Student: The target is the ribosomal silencing factor RsfS from the Bacteroidota/Chlorobiota group: MKPRSSKTLAINIAKIASEKLASTILILELKNVESAPADYFVICSTHSQPQTKSVFDEIYYQIKNLGITLPKIEGLDSLDWILLDYFDVVVHVMTEEARNFYKLEKLWSDAKFFTLDEENKPISFKRENLKKMFSAPTV

The starting binder is a nanobody: QVQLVESGGGLVQSGDSLRLSCTASGRTFKILVMGWYRQAPGKRRELVADIIGDRITFYADSVKGRFTISRDNTKDTVYLQMNSLKPEDTAVYYCNAYINKELREYWGKGTQVTVSS

The predicted pose of the binder on its target:
């Protein structure tokens, strides 16, 4: 079924990333953020450059098969951070190292955050948990 | 080795406009993010604006609606259009670049912007 809203598109993309075993999957709702460049970001992590390519390939071909206009793509030359720009939804597929280096969540911390539960259903993600993502472990 | 060269700073009156530019040189990898930071005397350096790729922009709250970041990837040049300048915009403005392949940031030497009342 073709997504009819930017929210549904973002959720579908997040589910595809989950099926390809991407980790730390976040959906950022930016509709109420002043001067935001999109309605949603979808951000996920990978363990390696080959996994980054695999996650990208799956998103690209599944969303294309739904009849969605092709995205503008950045980052295929390095595979550390691939960006798929569907205009209303922007997807960031990043190795863990790249994600920890450039921290999109901290820049866009005014967004409303969601993640996927064990059944791949969207659930709210509490902002205080962002600090735990970037903190060094104790002892 | 990447070098960033800023230009366009100067002394202006409150309400004036300035356009900063920054050109990157000396690299073989694509620059994914370019941006502008500023540092006023006695204050820490703060992010003003970033641009990821050619259109994914972020702005600090203090500059939203007044400043516009843009980029010409064919010349590896980033611009900051600063309108309706205020005395509190007085700072050294630094160009910044993030190179995805290297997982590294590079900084310019900065350009002074001074806004008088």
């Amino acid at each position: 079924m073709k997504p009819r809203s930017s929210k549904t598109l973002a959720i579908n993309i997040a589910k595809i990333a989950s099926e390809k075993l991407a980790s730390t999957i976040l959906i950022l709702e930016l509709k109420n953020v002043e001067s935001a460049p999109a309605d949603y970001f979808v951000i996920c992590s990978t363990h390696s450059q080959p996994q980054t390519k695999s996650v990208f390939d799956e998103i690209y071909y599944q969303i294309k098969n739904l009849g969605i206009t092709l995205p503008k793509i950045e980052g295929l030359d390095s595979l550390d951070w691939i960006l798929l720009d569907y205009f209303d939804v922007v997807v960031h597929v990043m190795t863990e190292e790249a994600r920890n280096f450039y921290k999109l969540e901290k820049l866009w911390s005014d967004a409303k955050f969601f993640t996927l539960d064990e059944e791949n259903k969207p659930i709210s993600f509490k902002r205080e948990n962002l600090k735990k993502m970037f903190s060094a472990p104790t002892v | 080795q990447v070098q960033l060269v800023e230009s366009g700073g100067g002394l202006v009156q409150s309400g004036d406009s300035l356009r900063l530019s920054c050109t990157a040189s000396g690299r073989t990898f694509k620059i994914l993010v370019m941006g502008w930071y500023r540092q006023a005397p006695g204050k820490r350096r703060e992010l003003v604006a970033d641009i990821i790729g050619d259109r994914i922009t972020f702005y600090a709250d203090s500059v939203k609606g007044r400043f516009t970041i843009s980029r010409d990837n064919t010349k590896d040049t980033v611009y900051l259009q600063m309108n309706s300048l205020k005395p509190e915009d007085t700072a050294v403005y630094y160009c910044n670049a993030y190179i995805n392949k290297e997982l590294r940031e590079y900084w310019g030497k900065g350009t002074q912007v001074t806004v008088s009342s």

How does it sit on the target?

Tutor: Every structure and outcome here reflects how a predictive model sees the interface, and none is a laboratory measurement. Numbering is sequential along each chain, with no antibody scheme.

All three binding loops meet the target's Trp81, through Leu32 and Val33 in CDR1, Ile52 in CDR2, and Tyr98 and Asn100 in CDR3. Also in CDR2, Arg55 forms a salt bridge with target Asp85, Ile56 rests against target Pro37, Phe41 and Val90, and Phe58 lies on the target's helical Leu107 and Trp108.

Student: Call the best design so far the template. What comes of the first step, I52V with F58Y in CDR2?

Tutor: The design is more likely to bind, by the model, and both swaps enter the template. Val52 keeps isoleucine's contact with target Trp81 and adds Leu83, so the smaller side chain may fit these hydrophobic strand residues better. Tyr58 lies on target Leu107 and Trp108 as phenylalanine does. Neither swap can be credited alone.

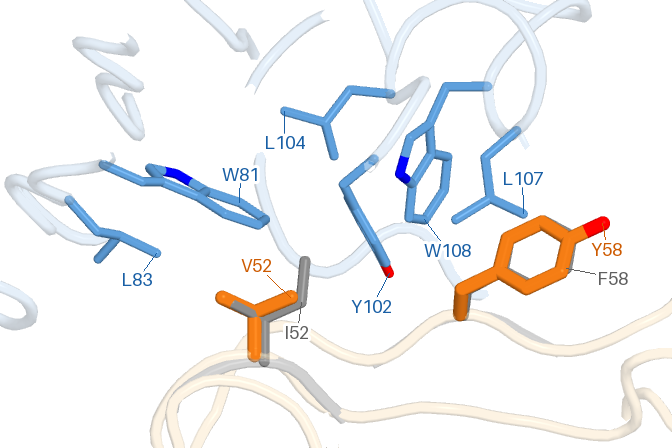
I52V and F58Y beside target Trp81, Leu83, Leu107 and Trp108, with old side chains gray, new ones orange and target residues blue. Dashes in these pictures mark polar contacts in a single prediction; the discussion ignores those that don't recur across predictions.

Student: What about Y58S in CDR2 with Y98D in CDR3?

Tutor: The model finds binding far less likely, so the template stays. Its Tyr58 covers target Leu107 and Trp108, and its Tyr98 meets target Trp81 and Phe101. The variant cannot be placed reliably, so its contacts are unknown. Trading two rings for small polar groups, one charged, probably leaves both hydrophobic patches poorly covered.

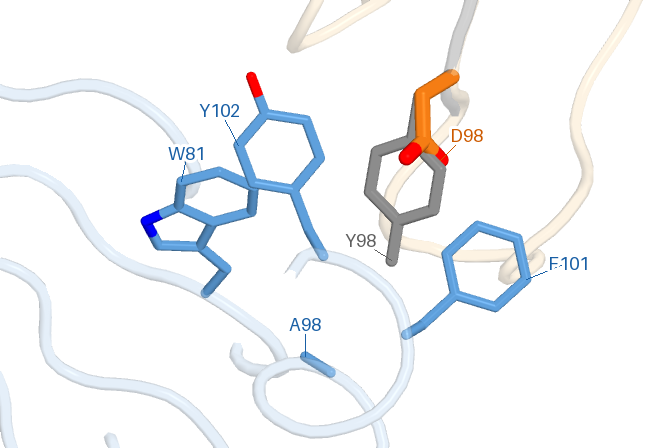
Y98D overlaid on the template's pose, near target Trp81, Phe101 and Tyr102.

Student: And L32F in CDR1 with G53H in CDR2?

Tutor: This pair is far less likely to bind, by the model, and is dropped. In the template, Leu32 leans on target Trp81 and Gly53 just grazes target Glu74. Both replacements are bulkier, so crowding is plausible, but there is no dependable arrangement to check it against.

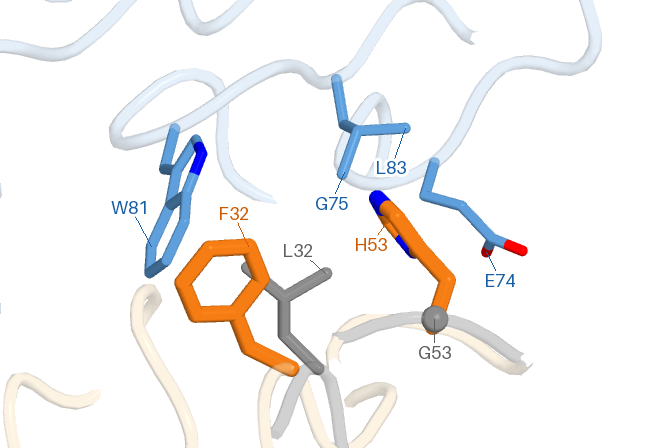
L32F and G53H overlaid on the template's pose, near target Glu74, Trp81 and Leu83.

Student: How do D54Y in CDR2 and Y98F in CDR3 fare?

Tutor: Together they raise the predicted likelihood of binding, and both are carried forward. Asp54 has a salt bridge to target Lys72 but sits near the like charge of target Glu74. Tyr54 lies against both, and its backbone hydrogen-bonds to Glu74, so relief of repulsion may outweigh the lost bridge. Phe98 still meets target Trp81 and Phe101, suggesting those contacts need no hydroxyl. The two effects cannot be separated.

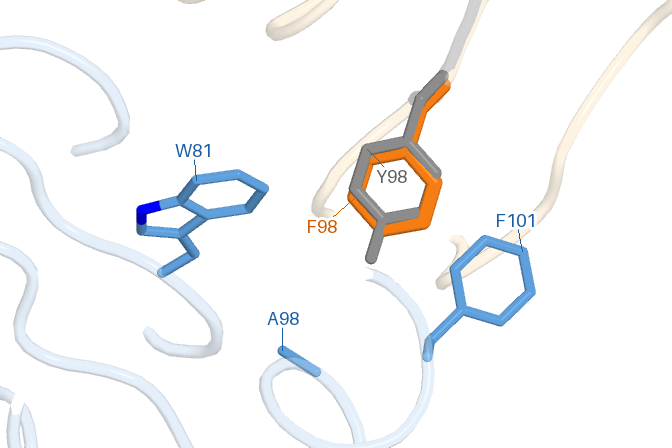
Y98F among target Trp81, Ala98 and Phe101.

Student: What happens with F29L in CDR1 and R55K in CDR2?

Tutor: Binding becomes far less likely in the model, and neither is kept. Besides pairing with target Asp85, Arg55 rests on target Phe87 and hydrogen-bonds to the backbones of Pro37 and Phe87. Lysine retains only the salt bridge, probably because it lacks arginine's flat head with several hydrogen-bond donors. Leu29 also loses phenylalanine's faint contact with target Asp77.

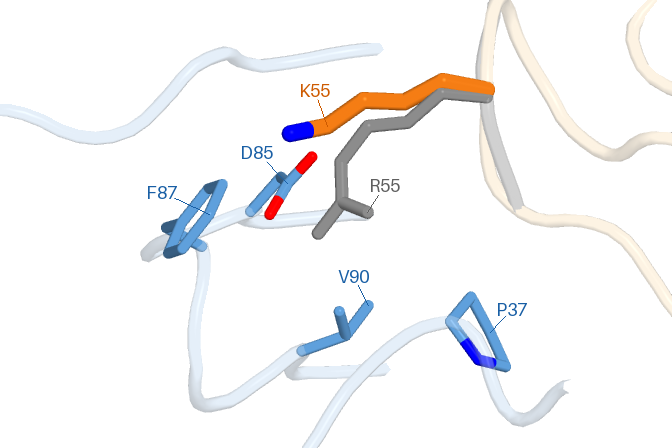
R55K beside target Pro37, Asp85 and Phe87.

Student: What does N100A do in CDR3?

Tutor: It makes the design more likely to bind, by the model, and joins the template. Asn100 hydrogen-bonds to target Ser78 and the backbone of Trp81, whereas alanine only brushes target Asp80, Trp81 and Ala98. Nearby, binder Phe98 gains target Tyr102, and binder Leu103 exchanges target Ala98 for Phe101. A small residue may let its neighbours settle onto the aromatic patch, repaying the lost hydrogen bonds.

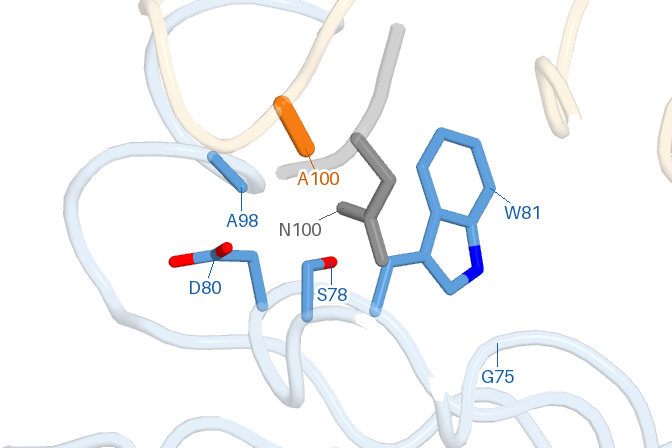
N100A near target Ser78, Asp80, Trp81 and Ala98.

Student: And R55Q in CDR2?

Tutor: By the model, this variant is far less likely to bind, so arginine stays. Glutamine offers a hydrogen bond to target Asp85 in place of the salt bridge, and the contacts with target Pro37 and Phe87 disappear. Binder Tyr54 also loses a hydrogen bond it makes to Asp85 in the current template. As a lone swap, this shows that Arg55 itself matters to the prediction.

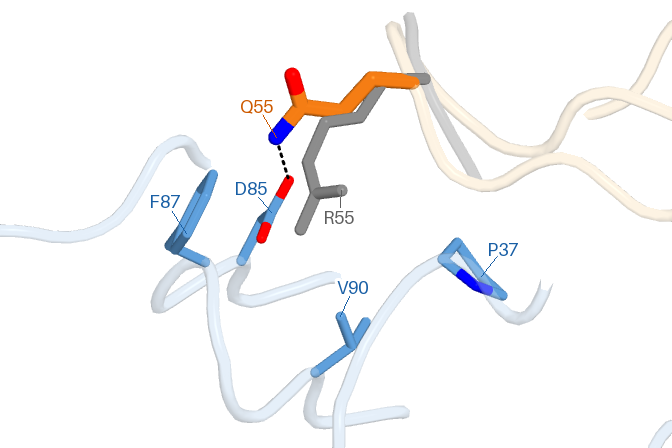
R55Q with target Pro37, Asp85, Phe87 and Val90.

Student: What about V52T in CDR2 with F98Y in CDR3?

Tutor: The predicted chance of binding falls sharply, and the template holds. Its Val52 touches target Trp81 and Leu83, and its Phe98 touches target Trp81, Phe101 and Tyr102. The variant has no trustworthy pose, but each swap brings a hydroxyl to a largely hydrophobic site. Earlier designs tolerate Tyr98, which casts suspicion on threonine without isolating it.

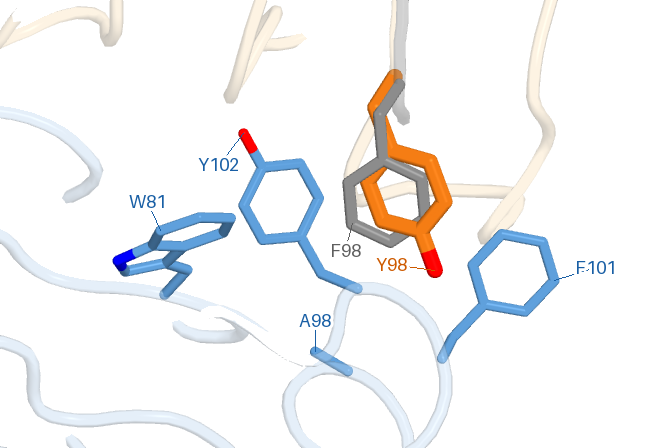
F98Y overlaid on the template's pose, near target Trp81, Phe101 and Tyr102.

Student: How does the step with Y54N in CDR2 and L103F in CDR3 go?

Tutor: The model rates it less likely to bind, and it is set aside. Asn54 keeps the backbone hydrogen bond to target Glu74 but lacks tyrosine's contacts with Lys72 and Asp85. Leu103 meets target Glu97 and Phe101, while Phe103 meets Asp80, Glu97 and Ala98. Either the missing tyrosine or the shift away from Phe101 could be responsible.

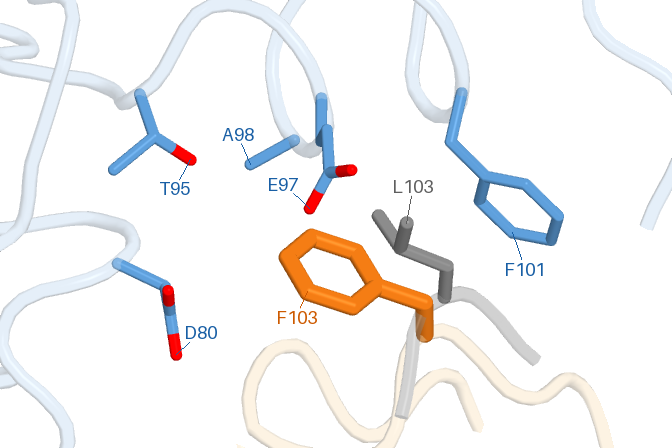
L103F beside target Asp80, Glu97, Ala98 and Phe101.

Student: And V33F in CDR1?

Tutor: That leaves the design less likely to bind, by the model, so valine remains. Both side chains contact target Trp81 and Tyr102, but binder Leu103 loses target Phe101. The larger ring gains no new partner and may nudge CDR3 out of place.

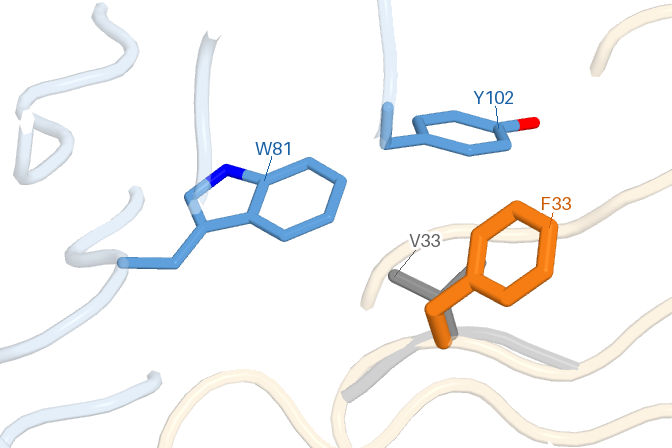
V33F against target Trp81 and Tyr102.

Student: What does G53P do in CDR2?

Tutor: Modelled binding is far less likely, and glycine is retained. Gly53 only skims target Glu74 and Leu83, and the proline variant cannot be positioned with confidence, so contacts explain little. The loop may need a backbone shape or a close approach that glycine allows.

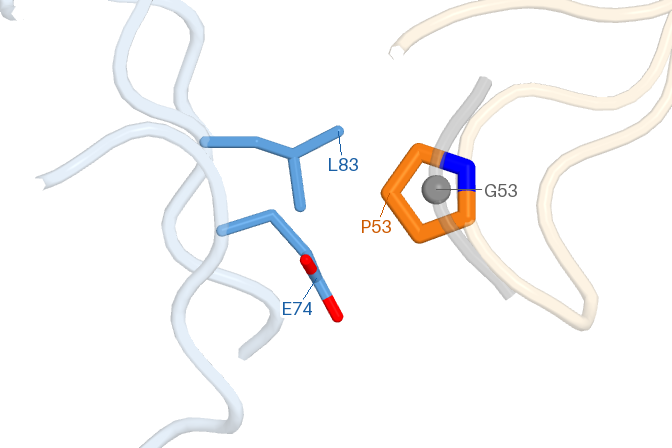
G53P overlaid on the template's pose, near target Glu74 and Leu83.

Student: What of Y54S with R55L, both in CDR2?

Tutor: The model judges this design far less likely to bind, and both swaps are discarded. Ser54 hydrogen-bonds to target Glu74 but gives up tyrosine's contacts with Lys72 and Asp85. Leu55 hardly reaches target Pro37, Lys72 and Asp85, and arginine's salt bridge and hydrogen bonds are gone. Given R55Q, losing arginine is probably enough to explain this.

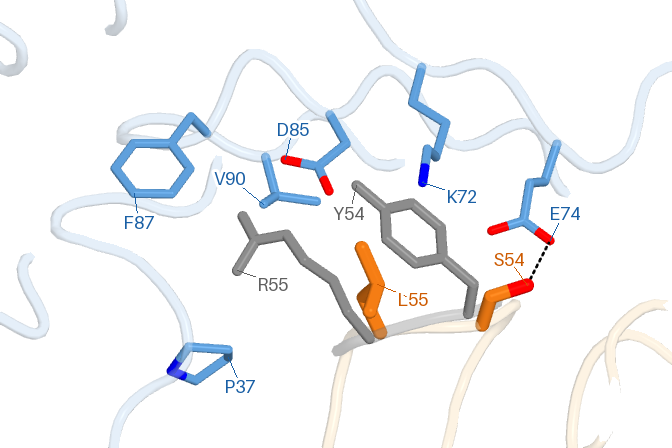
Y54S and R55L near target Pro37, Lys72, Glu74, Asp85 and Phe87.

Student: How about L32Y in CDR1?

Tutor: It is less likely to bind, by the model, so leucine stays. Tyr32 keeps leucine's contact with target Trp81, adds Glu74 and Gly75, and hydrogen-bonds to the backbones of Trp81 and Leu83. However, binder Val52, Phe98 and Leu103 lose target Leu83, Tyr102 and Phe101 respectively, with Leu103 picking up Ala98. The local gains seem to cost more valuable packing elsewhere.

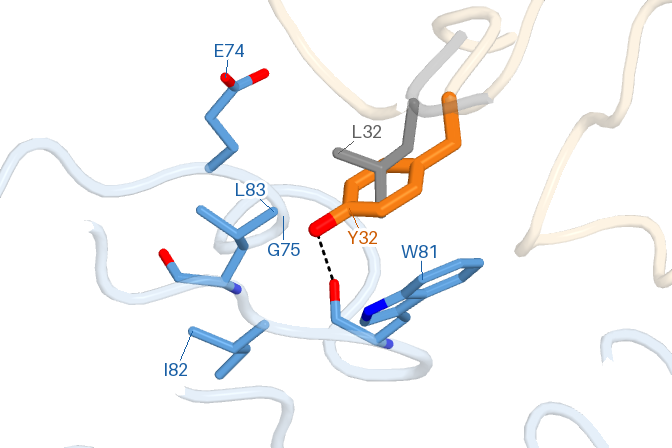
L32Y beside target Glu74, Gly75, Trp81 and Leu83.

Student: And V52N with Y58F in CDR2?

Tutor: The computed likelihood of binding drops steeply, leaving the template unchanged. Its Val52 sits on target Trp81 and Leu83, and its Tyr58 on target Leu107 and Trp108, while the variant's placement is uncertain. Since the starting design accommodates Phe58, polar asparagine on a hydrophobic patch is the likelier cause, echoing the step with V52T.

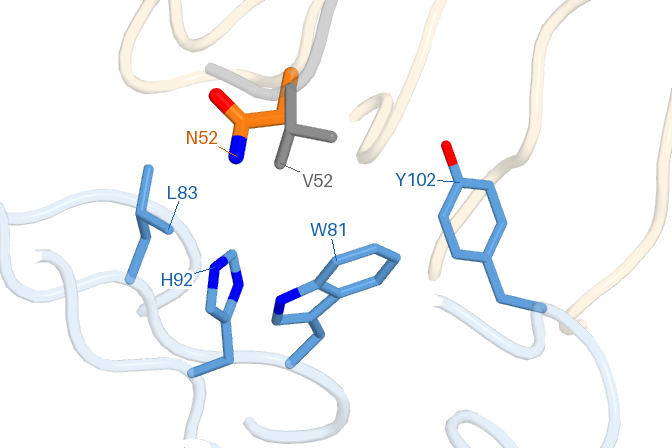
V52N overlaid on the template's pose, near target Trp81, Leu83 and Tyr102.

Student: What follows from D50V in CDR2 and L103I in CDR3?

Tutor: The design is about as likely to bind as before, by the model, and the template stands. Val50 trades aspartate's hydrogen bond to target Tyr102 for a glancing touch. Ile103 keeps target Glu97 and Phe101 and adds Ala98, while binder Val52 loses target Leu83. The swaps may each be mild, or may offset one another.

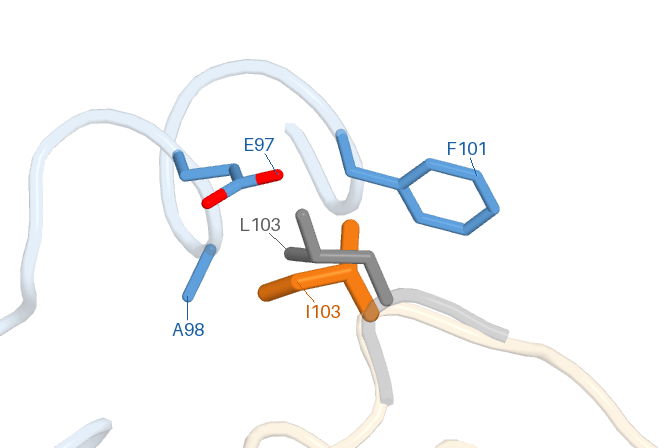
L103I with target Glu97, Ala98 and Phe101.

Student: What about F29L together with L32Y in CDR1?

Tutor: Binding is predicted to be less likely, and neither swap is adopted. Leu29 loses phenylalanine's contact with target Asp77. Tyr32 keeps target Trp81 and adds Glu74 and a hydrogen bond to Leu83's backbone, and binder framework Lys75 gains a salt bridge to Glu74. Yet binder Val52 trades target Leu83 for Tyr102, and binder Tyr54 loses its bond to target Asp85. Tyr32 again appears to unsettle its neighbours.

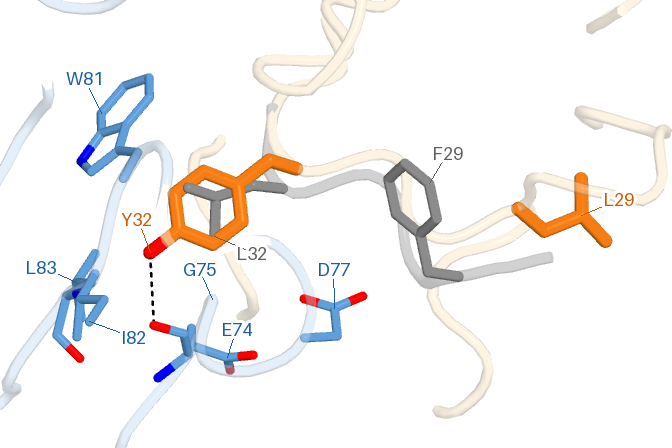
F29L and L32Y near target Glu74, Asp77, Trp81 and Leu83.

Student: Which design comes out best overall?

Tutor: The one carrying I52V, D54Y, F58Y, Y98F and N100A. By the model, it is far more likely to bind than the start, and its interface is confidently predicted.

Its sequence is: QVQLVESGGGLVQSGDSLRLSCTASGRTFKILVMGWYRQAPGKRRELVADIVGYRITYYADSVKGRFTISRDNTKDTVYLQMNSLKPEDTAVYYCNAFIAKELREYWGKGTQVTVSS

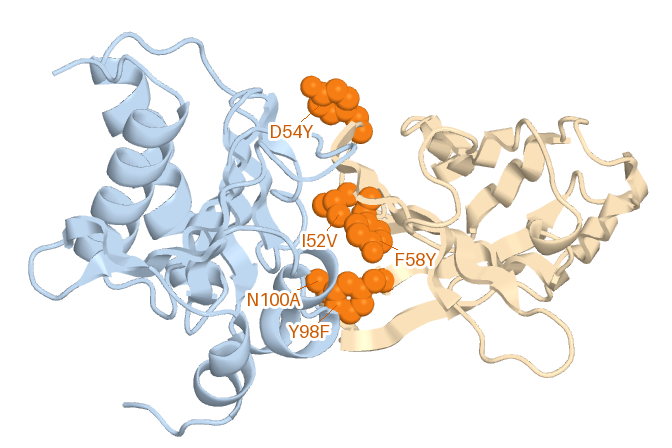
The whole final complex, with the target pale blue, the binder pale orange and side chains that differ from the start as orange spheres.

Student: So what does this target want from a binder?

Tutor: The predictions favor hydrophobic cover for target Trp81, Leu83, Phe101 and Tyr102, supplied by modest aliphatic side chains at binder positions 32, 33, 52 and 103 and an aromatic ring at 98. They strongly favor arginine at binder position 55, which engages target Asp85 and the nearby backbone together. The best design also has Tyr54 by target Lys72 and Glu74, a ring at 58 over target Leu107 and Trp108, and small residues at 53 and 100. Binder Ile56 covers another hydrophobic patch, though no swap tests it.

The predictions argue against replacing the binder's Arg55, enlarging 32 or 33, or putting proline at 53. From paired swaps, they also disfavor polar side chains at 52 and small polar ones at 58 and 98. An added hydrogen bond seems a poor bargain when it disturbs the surrounding hydrophobic packing.